# Reviewing minibinder swaps against SAGA-associated factor 29

Target, SAGA-associated factor 29 from Stichopus japonicus (possibly one domain): MRRGVLMNLLQQAAATLPLFIPKLGERPPPLCGAISAENSYIAKMGDLVAARVKERDGDENWILAEVLNFQSSTNKYEIMDIDEKEKSTRHQLSKRKVVPLPLMRANPETDPDAVFIKGDVVMALYPQTTCFYRGLVEIPPSGPREEYSVLFEDNSYADGYSPSLRVAQRYVVQVKETKRK

Starting minibinder, 92 residues: SEFEEKLEEFEELLEEVKEQLDQWSERHGGEDGKKFPHFSEPELEYLKRELRKEYYELVDLKEGRNAEIPDPVEELYREIFDLIDYKLEKFQ

A model of the two together, with the target as the first chain:
Amino acid sequence: MRRGVLMNLLQQAAATLPLFIPKLGERPPPLCGAISAENSYIAKMGDLVAARVKERDGDENWILAEVLNFQSSTNKYEIMDIDEKEKSTRHQLSKRKVVPLPLMRANPETDPDAVFIKGDVVMALYPQTTCFYRGLVEIPPSGPREEYSVLFEDNSYADGYSPSLRVAQRYVVQVKETKRK
Amino acid sequence: SEFEEKLEEFEELLEEVKEQLDQWSERHGGEDGKKFPHFSEPELEYLKRELRKEYYELVDLKEGRNAEIPDPVEELYREIFDLIDYKLEKFQ
């Protein structure tokens, strides 16, 4: 798949994420915006996740991936890199290496607790890539269709952070501790 | 021919990457590229990942065939990786 086509598909996936509309007194459910999944949650076949993988001769990376299966006998996911669907490099990963992406967008006007706020440390999909990197929320979305502004950790800049970059709610998740650090 | 086609694409990719590493600031628009003539750390990490994936696809295509990756291509690949790693370490 050509990179430009892939980036457009990722943009469409973000734009079509359903909006949570609360009924009277209803709280946002798990996987609405910034609300974490419950510990017992199992992402379903076809769901998008951030997955920590180690590729041939490479360091570990958090990649955008699709769930192919979950095997309850081994308590492991089988996932496939979104960028490699035809030539499928598949990984078997424990739940601790998988972070489900949001299933719904949050409206910060009605549910401000369902978005990350300024200064929160997150993992976010770096623009024009299929990888997640650690960063700080600079500006949270102010409406249901707005993106985060993220300052990515980046030692190439003197203050250790990138310029502001925009990331859709679908691709901003909580930081997951890595085993190697 | 599949191998030969992929090899040609890989050679073009390596040459493009080498040029990008030399001229990075002008290629990343939307930022003060002229003011910050460098690759970002995430961009360098992602680039290594992309190159590695393409290289191993080519290695896999040659397996079980009477085909070889030419030494100049192998050498350029390693040179680019060494350059990227040098830049990443320089950020420390």
């Amino acid at each position: 798949m050509r990179r430009g086509v892939l980036m457009n598909l990722l943009q469409q996936a973000a734009a079509t994420l359903p909006l949570f509309i609360p009924k009277l007194g209803e709280r946002p459910p798990p996987l609405c915006g910034a609300i974490s999944a419950e510990n017992s949650y199992i992402a379903k076949m076809g769901d998008l996740v951030a997955a920590r993988v180690k590729e041939r001769d490479g360091d570990e990376n958090w990649i955008l991936a699709e769930v192919l299966n979950f095997q309850s006998s081994t308590n492991k996911y089988e996932i496939m890199d979104i960028d490699e669907k035809e030539k499928s490099t598949r990984h078997q990963l424990s739940k601790r290496k998988v972070v489900p992406l949001p299933l719904m967008r949050a409206n910060p006007e009605t549910d401000p607790d369902a978005v990350f706020i300024k200064g929160d440390v997150v993992m976010a999909l770096y623009p024009q890539t299929t990888c997640f990197y650690r960063g700080l929320v600079e500006i949270p979305p102010s409406g249901p269709r707005e993106e985060y502004s993220v300052l990515f950790e980046d030692n190439s800049y003197a203050d250790g952070y990138s310029p502001s970059l925009r990331v859709a709610q679908r691709y901003v998740v909580q930081v997951k501790e890595t085993k190697r650090k | 021919s599949e191998f030969e086609e992929k090899l040609e694409e890989f050679e073009e990719l390596l040459e493009e990457v080498k040029e990008q590493l030399d001229q990075w600031s002008e290629r990343h628009g939307g930022e003060d590229g002229k003011k910050f003539p460098h690759f970002s750390e995430p961009e360098l990490e992602y680039l290594k990942r992309e190159l590695r994936k393409e290289y191993y696809e080519l290695v896999d295509l040659k397996e079980g065939r009477n085909a070889e990756i030419p030494d100049p291509v192998e050498e350029l690949y390693r040179e680019i990786f060494d350059l990227i790693d040098y830049k990443l370490e320089k950020f420390q």

The target site pairs an acidic patch (E55, D57, D59, D81, D83, E84) with a tyrosine-rich surface formed by Y126, Y133 and the loop from D154 to Y157. The binder lays helix 2 across both, with P42 against the tyrosines and R49, R52 and K53 facing the acids. All structures and binding outcomes here are computational estimates, and none has been measured.

## Design 1: P42W

The binder bearing P42W is predicted to hold the target less well than the starting design. Early in helix 2, proline rests against target Y126, Y133 and D154, and its backbone hydrogen-bonds to Y133. Tryptophan keeps these neighbours and reaches target R180 and E153, but loses that bond, while binder R52 loses contacts further along. The large ring may unsettle the helix. The start remains the working design.

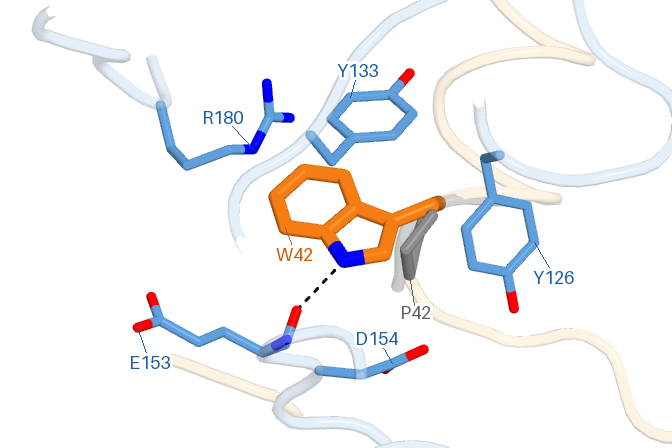
P42W beside target Y126, Y133 and D154, with the old side chain gray, the new one orange and target residues blue. Here and below, any dashes link polar atoms that lie close in one sampled model; the text follows the consensus of the predictions, so the two can differ.

## Design 2: E8K and E41M

Versus the working design, the E8K and E41M variant is probably the stronger binder by prediction. Methionine at the start of helix 2 still lies against target D154 and N155, without putting a negative charge beside D154. Binder K48 also gains a salt bridge to target D59. Position 8 in helix 1 makes no lasting contact, so reduced repulsion at 41 is plausible, though neither swap is tested alone. Both carry forward.

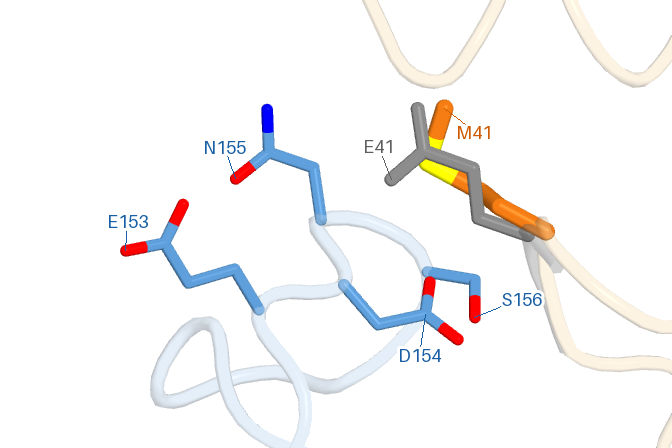
E41M beside target D154, N155 and S156.

## Design 3: F39Y, E43R, E45K and R49E

F39Y, E43R, E45K and R49E on the binder: predicted binding is far down. Beforehand, loop residue F39 grazes target S156, E43 and E45 meet target Y126 and Y133, and R49 forms salt bridges with target E55 and D81. The variant cannot be placed reliably. An acid at 49 could repel those acidic partners, but the four effects cannot be separated. The set is dropped.

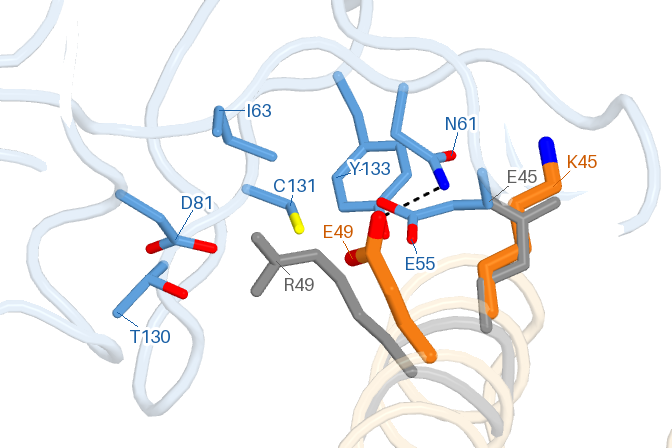
R49E and E45K with target E55, D81 and Y133.

## Design 4: R52E

The swap here is R52E, and the result is modelled as a looser binder. Arginine in helix 2 leans on target E55 and pairs with D59, whereas glutamate only brushes target R56. Binder K48 and D60 lose salt bridges too. A negative charge probably suits this acidic edge poorly, and R52 stays.

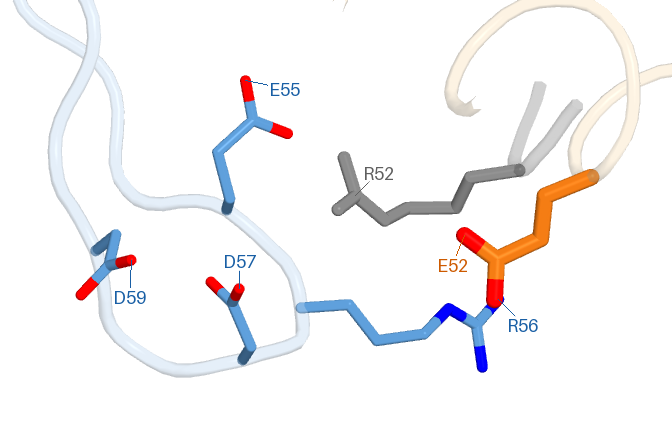
R52E beside target E55, R56, D57 and D59.

## Design 5: E45K

In predicted binding, E45K improves on the working design. Glutamate's hydrogen bond to target Y133 gives way to lysine packing against that tyrosine, and neighbouring binder Y46 gains a backbone hydrogen bond to it. Lysine's long hydrocarbon stem may suit the ring, and its charge the acidic surroundings. E45K carries forward.

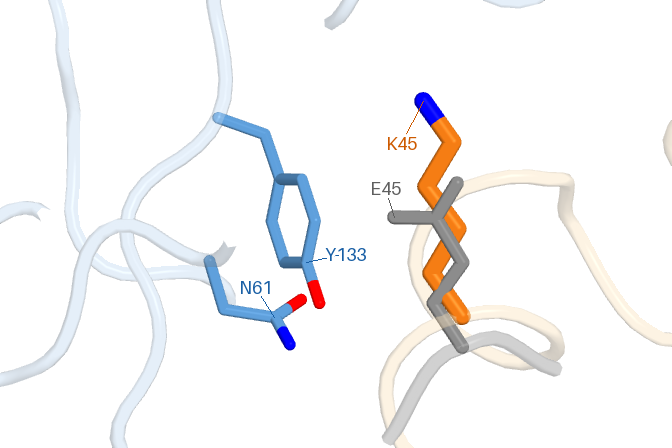
E45K beside target N61 and Y133.

## Design 6: E5R and E57Q

Under E5R and E57Q, computed binding is preserved. Position 5 in helix 1 stays clear of the target, and position 57 in helix 2 goes from no lasting contact to grazing target K85. Neither swap is kept.

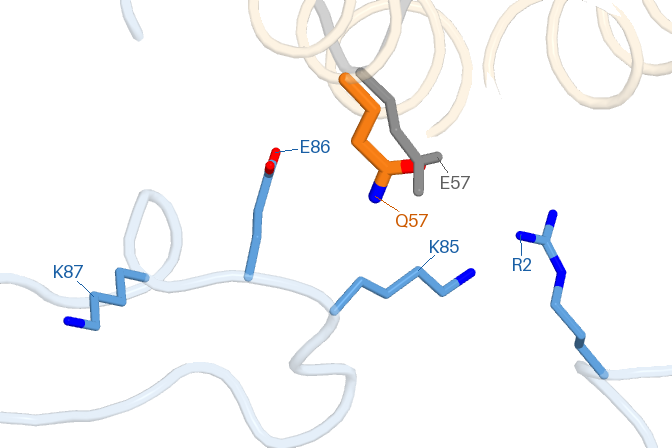
E57Q near target K85, E86 and K87.

## Design 7: S40A and R49Y

The binder bearing S40A and R49Y is expected to stick far less well than the working design. Alanine lacks the hydroxyl that loop residue S40 can offer its hydrogen-bond partner, target Y126. Tyrosine cannot make R49's salt bridges with target E55 and D81. Either loss could matter, but no dependable bound structure emerges to show which. The pair is dropped.

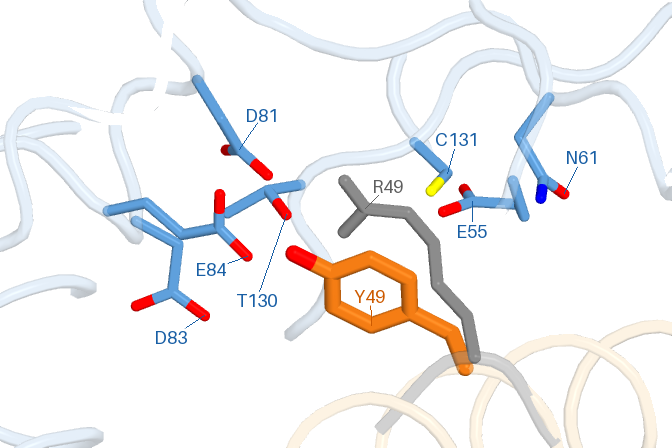
R49Y, with the variant laid onto the earlier design's pose, near target E55, N61 and D81.

## Design 8: H28Y, K45R, E57F and D60E

The variant with H28Y, K45R, E57F and D60E is predicted to be about as good a binder as the working design. Loop residue Y28 newly reaches target S156, R45 keeps the packing against target Y133, and F57 skims target K85. E60 loses the salt bridge to target R56. Gains and losses may cancel, and none of the swaps is kept.

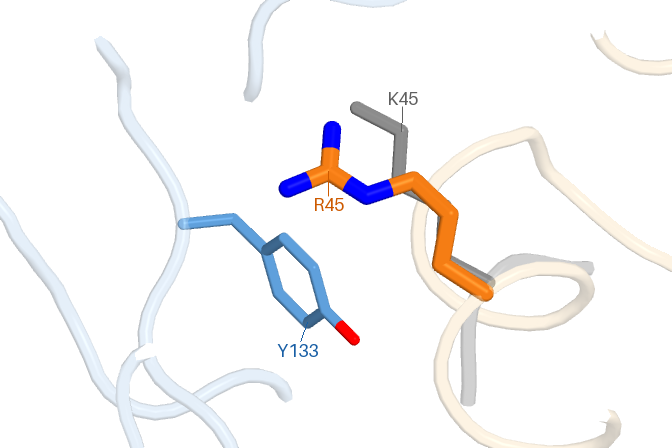
K45R beside target Y133.

## Design 9: K35G

K35G on the binder: computed binding is flat. This loop position has no stable contact with the target as either lysine or glycine, so its side chain appears dispensable. The working design is unchanged.

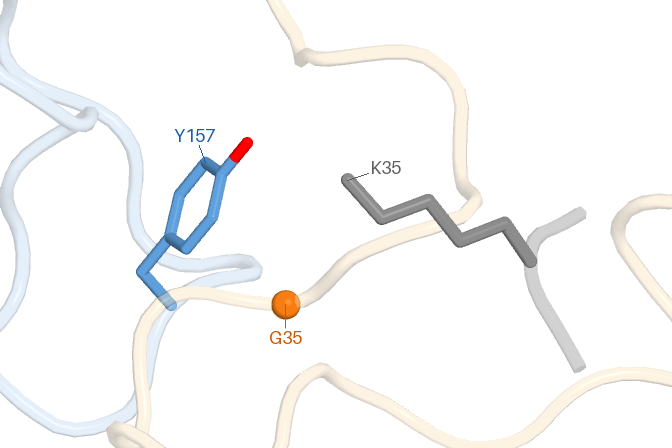
K35G, with the old binder laid onto the new pose, near target Y157.

## Design 10: R49S

With R49S, the resulting binder is predicted to be looser. Arginine reaches from the middle of helix 2 to target E55, N61 and C131, and pairs with target E55 and D81. Serine manages only a hydrogen bond to target E55, and binder K53 loses its salt bridge to target D83. Serine is probably too short to fill this space, so the swap is dropped.

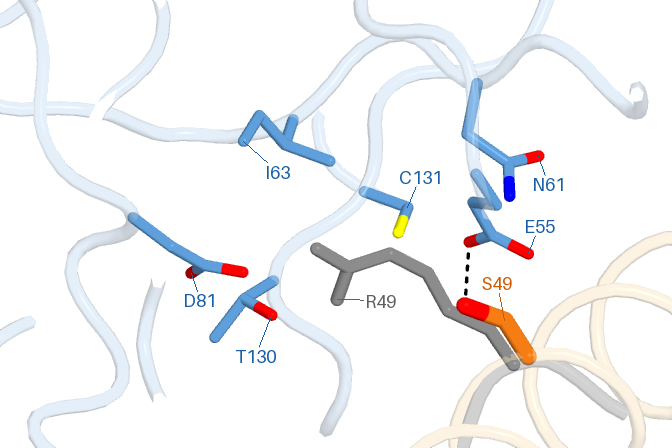
R49S among target E55, N61, D81 and C131.

## Design 11: K6Y and P42L

For modelled binding, K6Y with P42L is neither a gain nor a loss. Position 6 in helix 1 remains off the interface. Leucine keeps proline's packing against target Y126 and Y133, adds target F152 and D154, and moves its backbone hydrogen bond from Y133 to D154. The site seems to accept a moderate hydrophobic side chain more readily than tryptophan. Neither swap is kept.

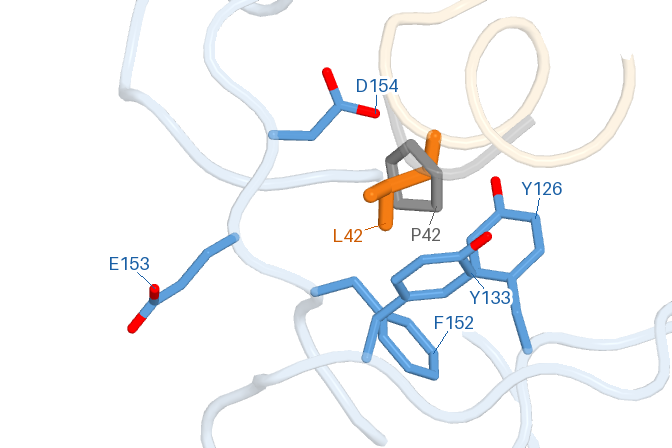
P42L among target Y126, Y133, F152 and D154.

## Design 12: E26H and R52K

Under E26H and R52K, predicted binding holds steady. Position 26 in helix 1 has no regular partner either way. Lysine at 52 gives up target E55 but retains salt bridges to target D57 and D59. Read alongside R52E, this suggests that positive charge matters more than which residue supplies it. The working design stays as it is.

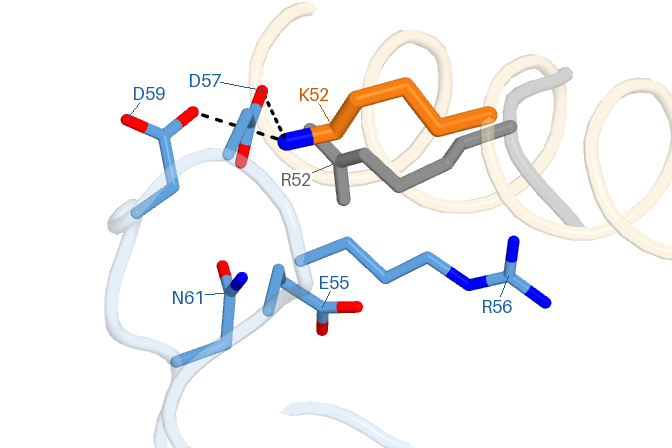
R52K beside target E55, D57 and D59.

## Design 13: S40P, R49Y, E50R and F91L

The binder bearing S40P, R49Y, E50R and F91L is predicted to stick better than the working design. Y49 lies against target E55, N61, I63 and C131 and hydrogen-bonds to D81, so bulk with a polar tip can apparently stand in for arginine. E50R removes an acid near target D83, though it now meets the like-charged target R3. P40 forfeits the hydrogen bond to target Y126, while L91 in helix 3 retains contact with target N155 and S156. Elsewhere, binder E16 pairs with target R3 and binder H38 engages target S156.

All four carry forward, with no single swap earning the credit. R49Y fares very differently alongside S40A, so its value likely depends on its companions.

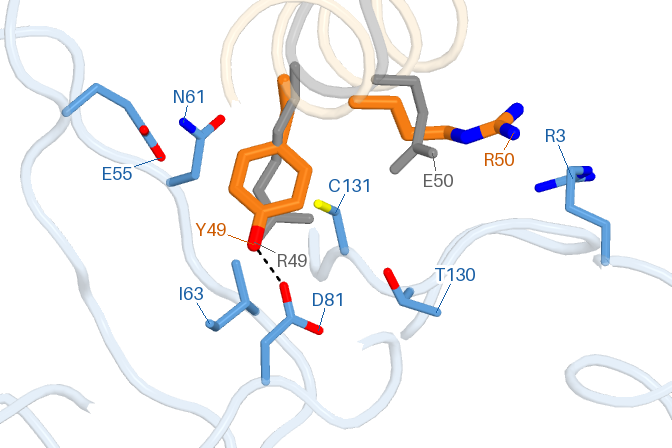
R49Y and E50R with target R3, E55, I63 and D81.

## Design 14: E5R

The E5R variant is expected to bind about as well as the working design. Previously out of contact, position 5 gains a salt bridge to target E86, while binder R50 stops packing against target R3. A peripheral charge pair may be worth little, and the swap is not kept.

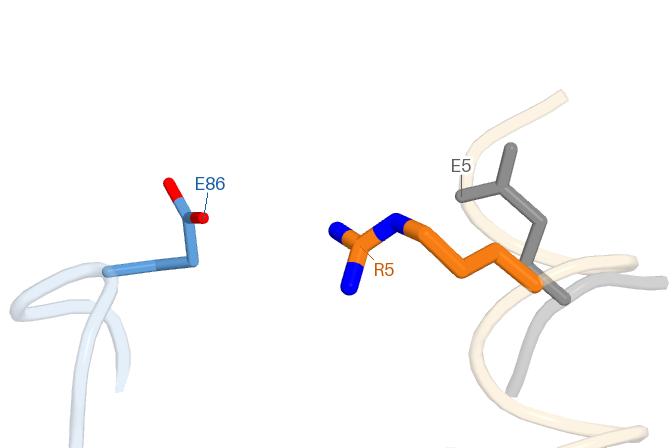
E5R beside target E86.

## Design 15: E57Q

E57Q on the binder: predicted binding is sharply down. Glutamate sits near the like-charged target E84, and glutamine makes no lasting contact. The binder shifts, separating its E16 from target R3 and its H38 from target S156. The local contacts do not explain this, especially as the same swap is tolerated with E5R in design 6. E57 stays.

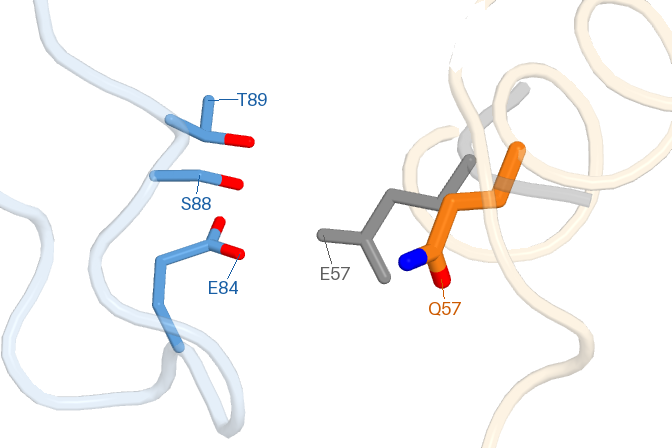
E57Q near target E84, S88 and T89.

## The combined swaps: E8K, S40P, E41M, E45K, R49Y, E50R and F91L

Design 13 is the best overall, with a confidently modelled interface and far better predicted binding than the start.

Final sequence: SEFEEKLKEFEELLEEVKEQLDQWSERHGGEDGKKFPHFPMPELKYLKYRLRKEYYELVDLKEGRNAEIPDPVEELYREIFDLIDYKLEKLQ

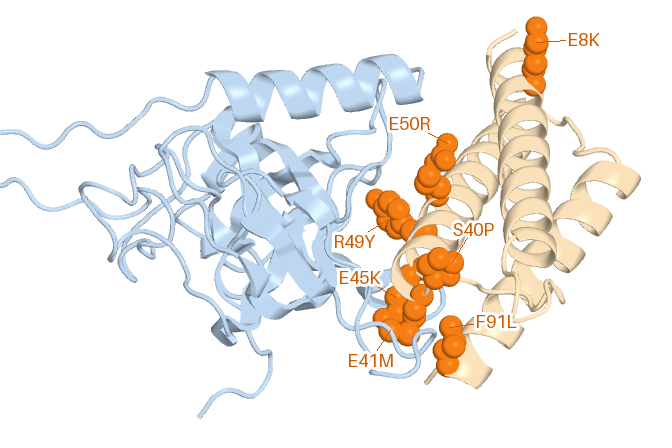
The final complex, with the target pale blue, the binder pale orange and side chains that differ from the start as orange spheres.

The predictions favor a binder whose helix 2 spans both halves of the site. At the tyrosine end, they favor uncharged methionine at 41, proline or leucine at 42, and lysine or arginine at 45, with binder Y46 covering target T129 to C131. Toward the acidic patch, they favor a positive charge at 52, supported by binder K48 and K53. Position 49 does best with a large side chain that can bond to target D81: arginine, or tyrosine in suitable company.

The predictions disfavor tryptophan at 42, serine at 49, an acid at 52 and probably one at 49, and glutamine at 57 in the final design. A swap tolerated in one design needs checking again once the interface around it changes.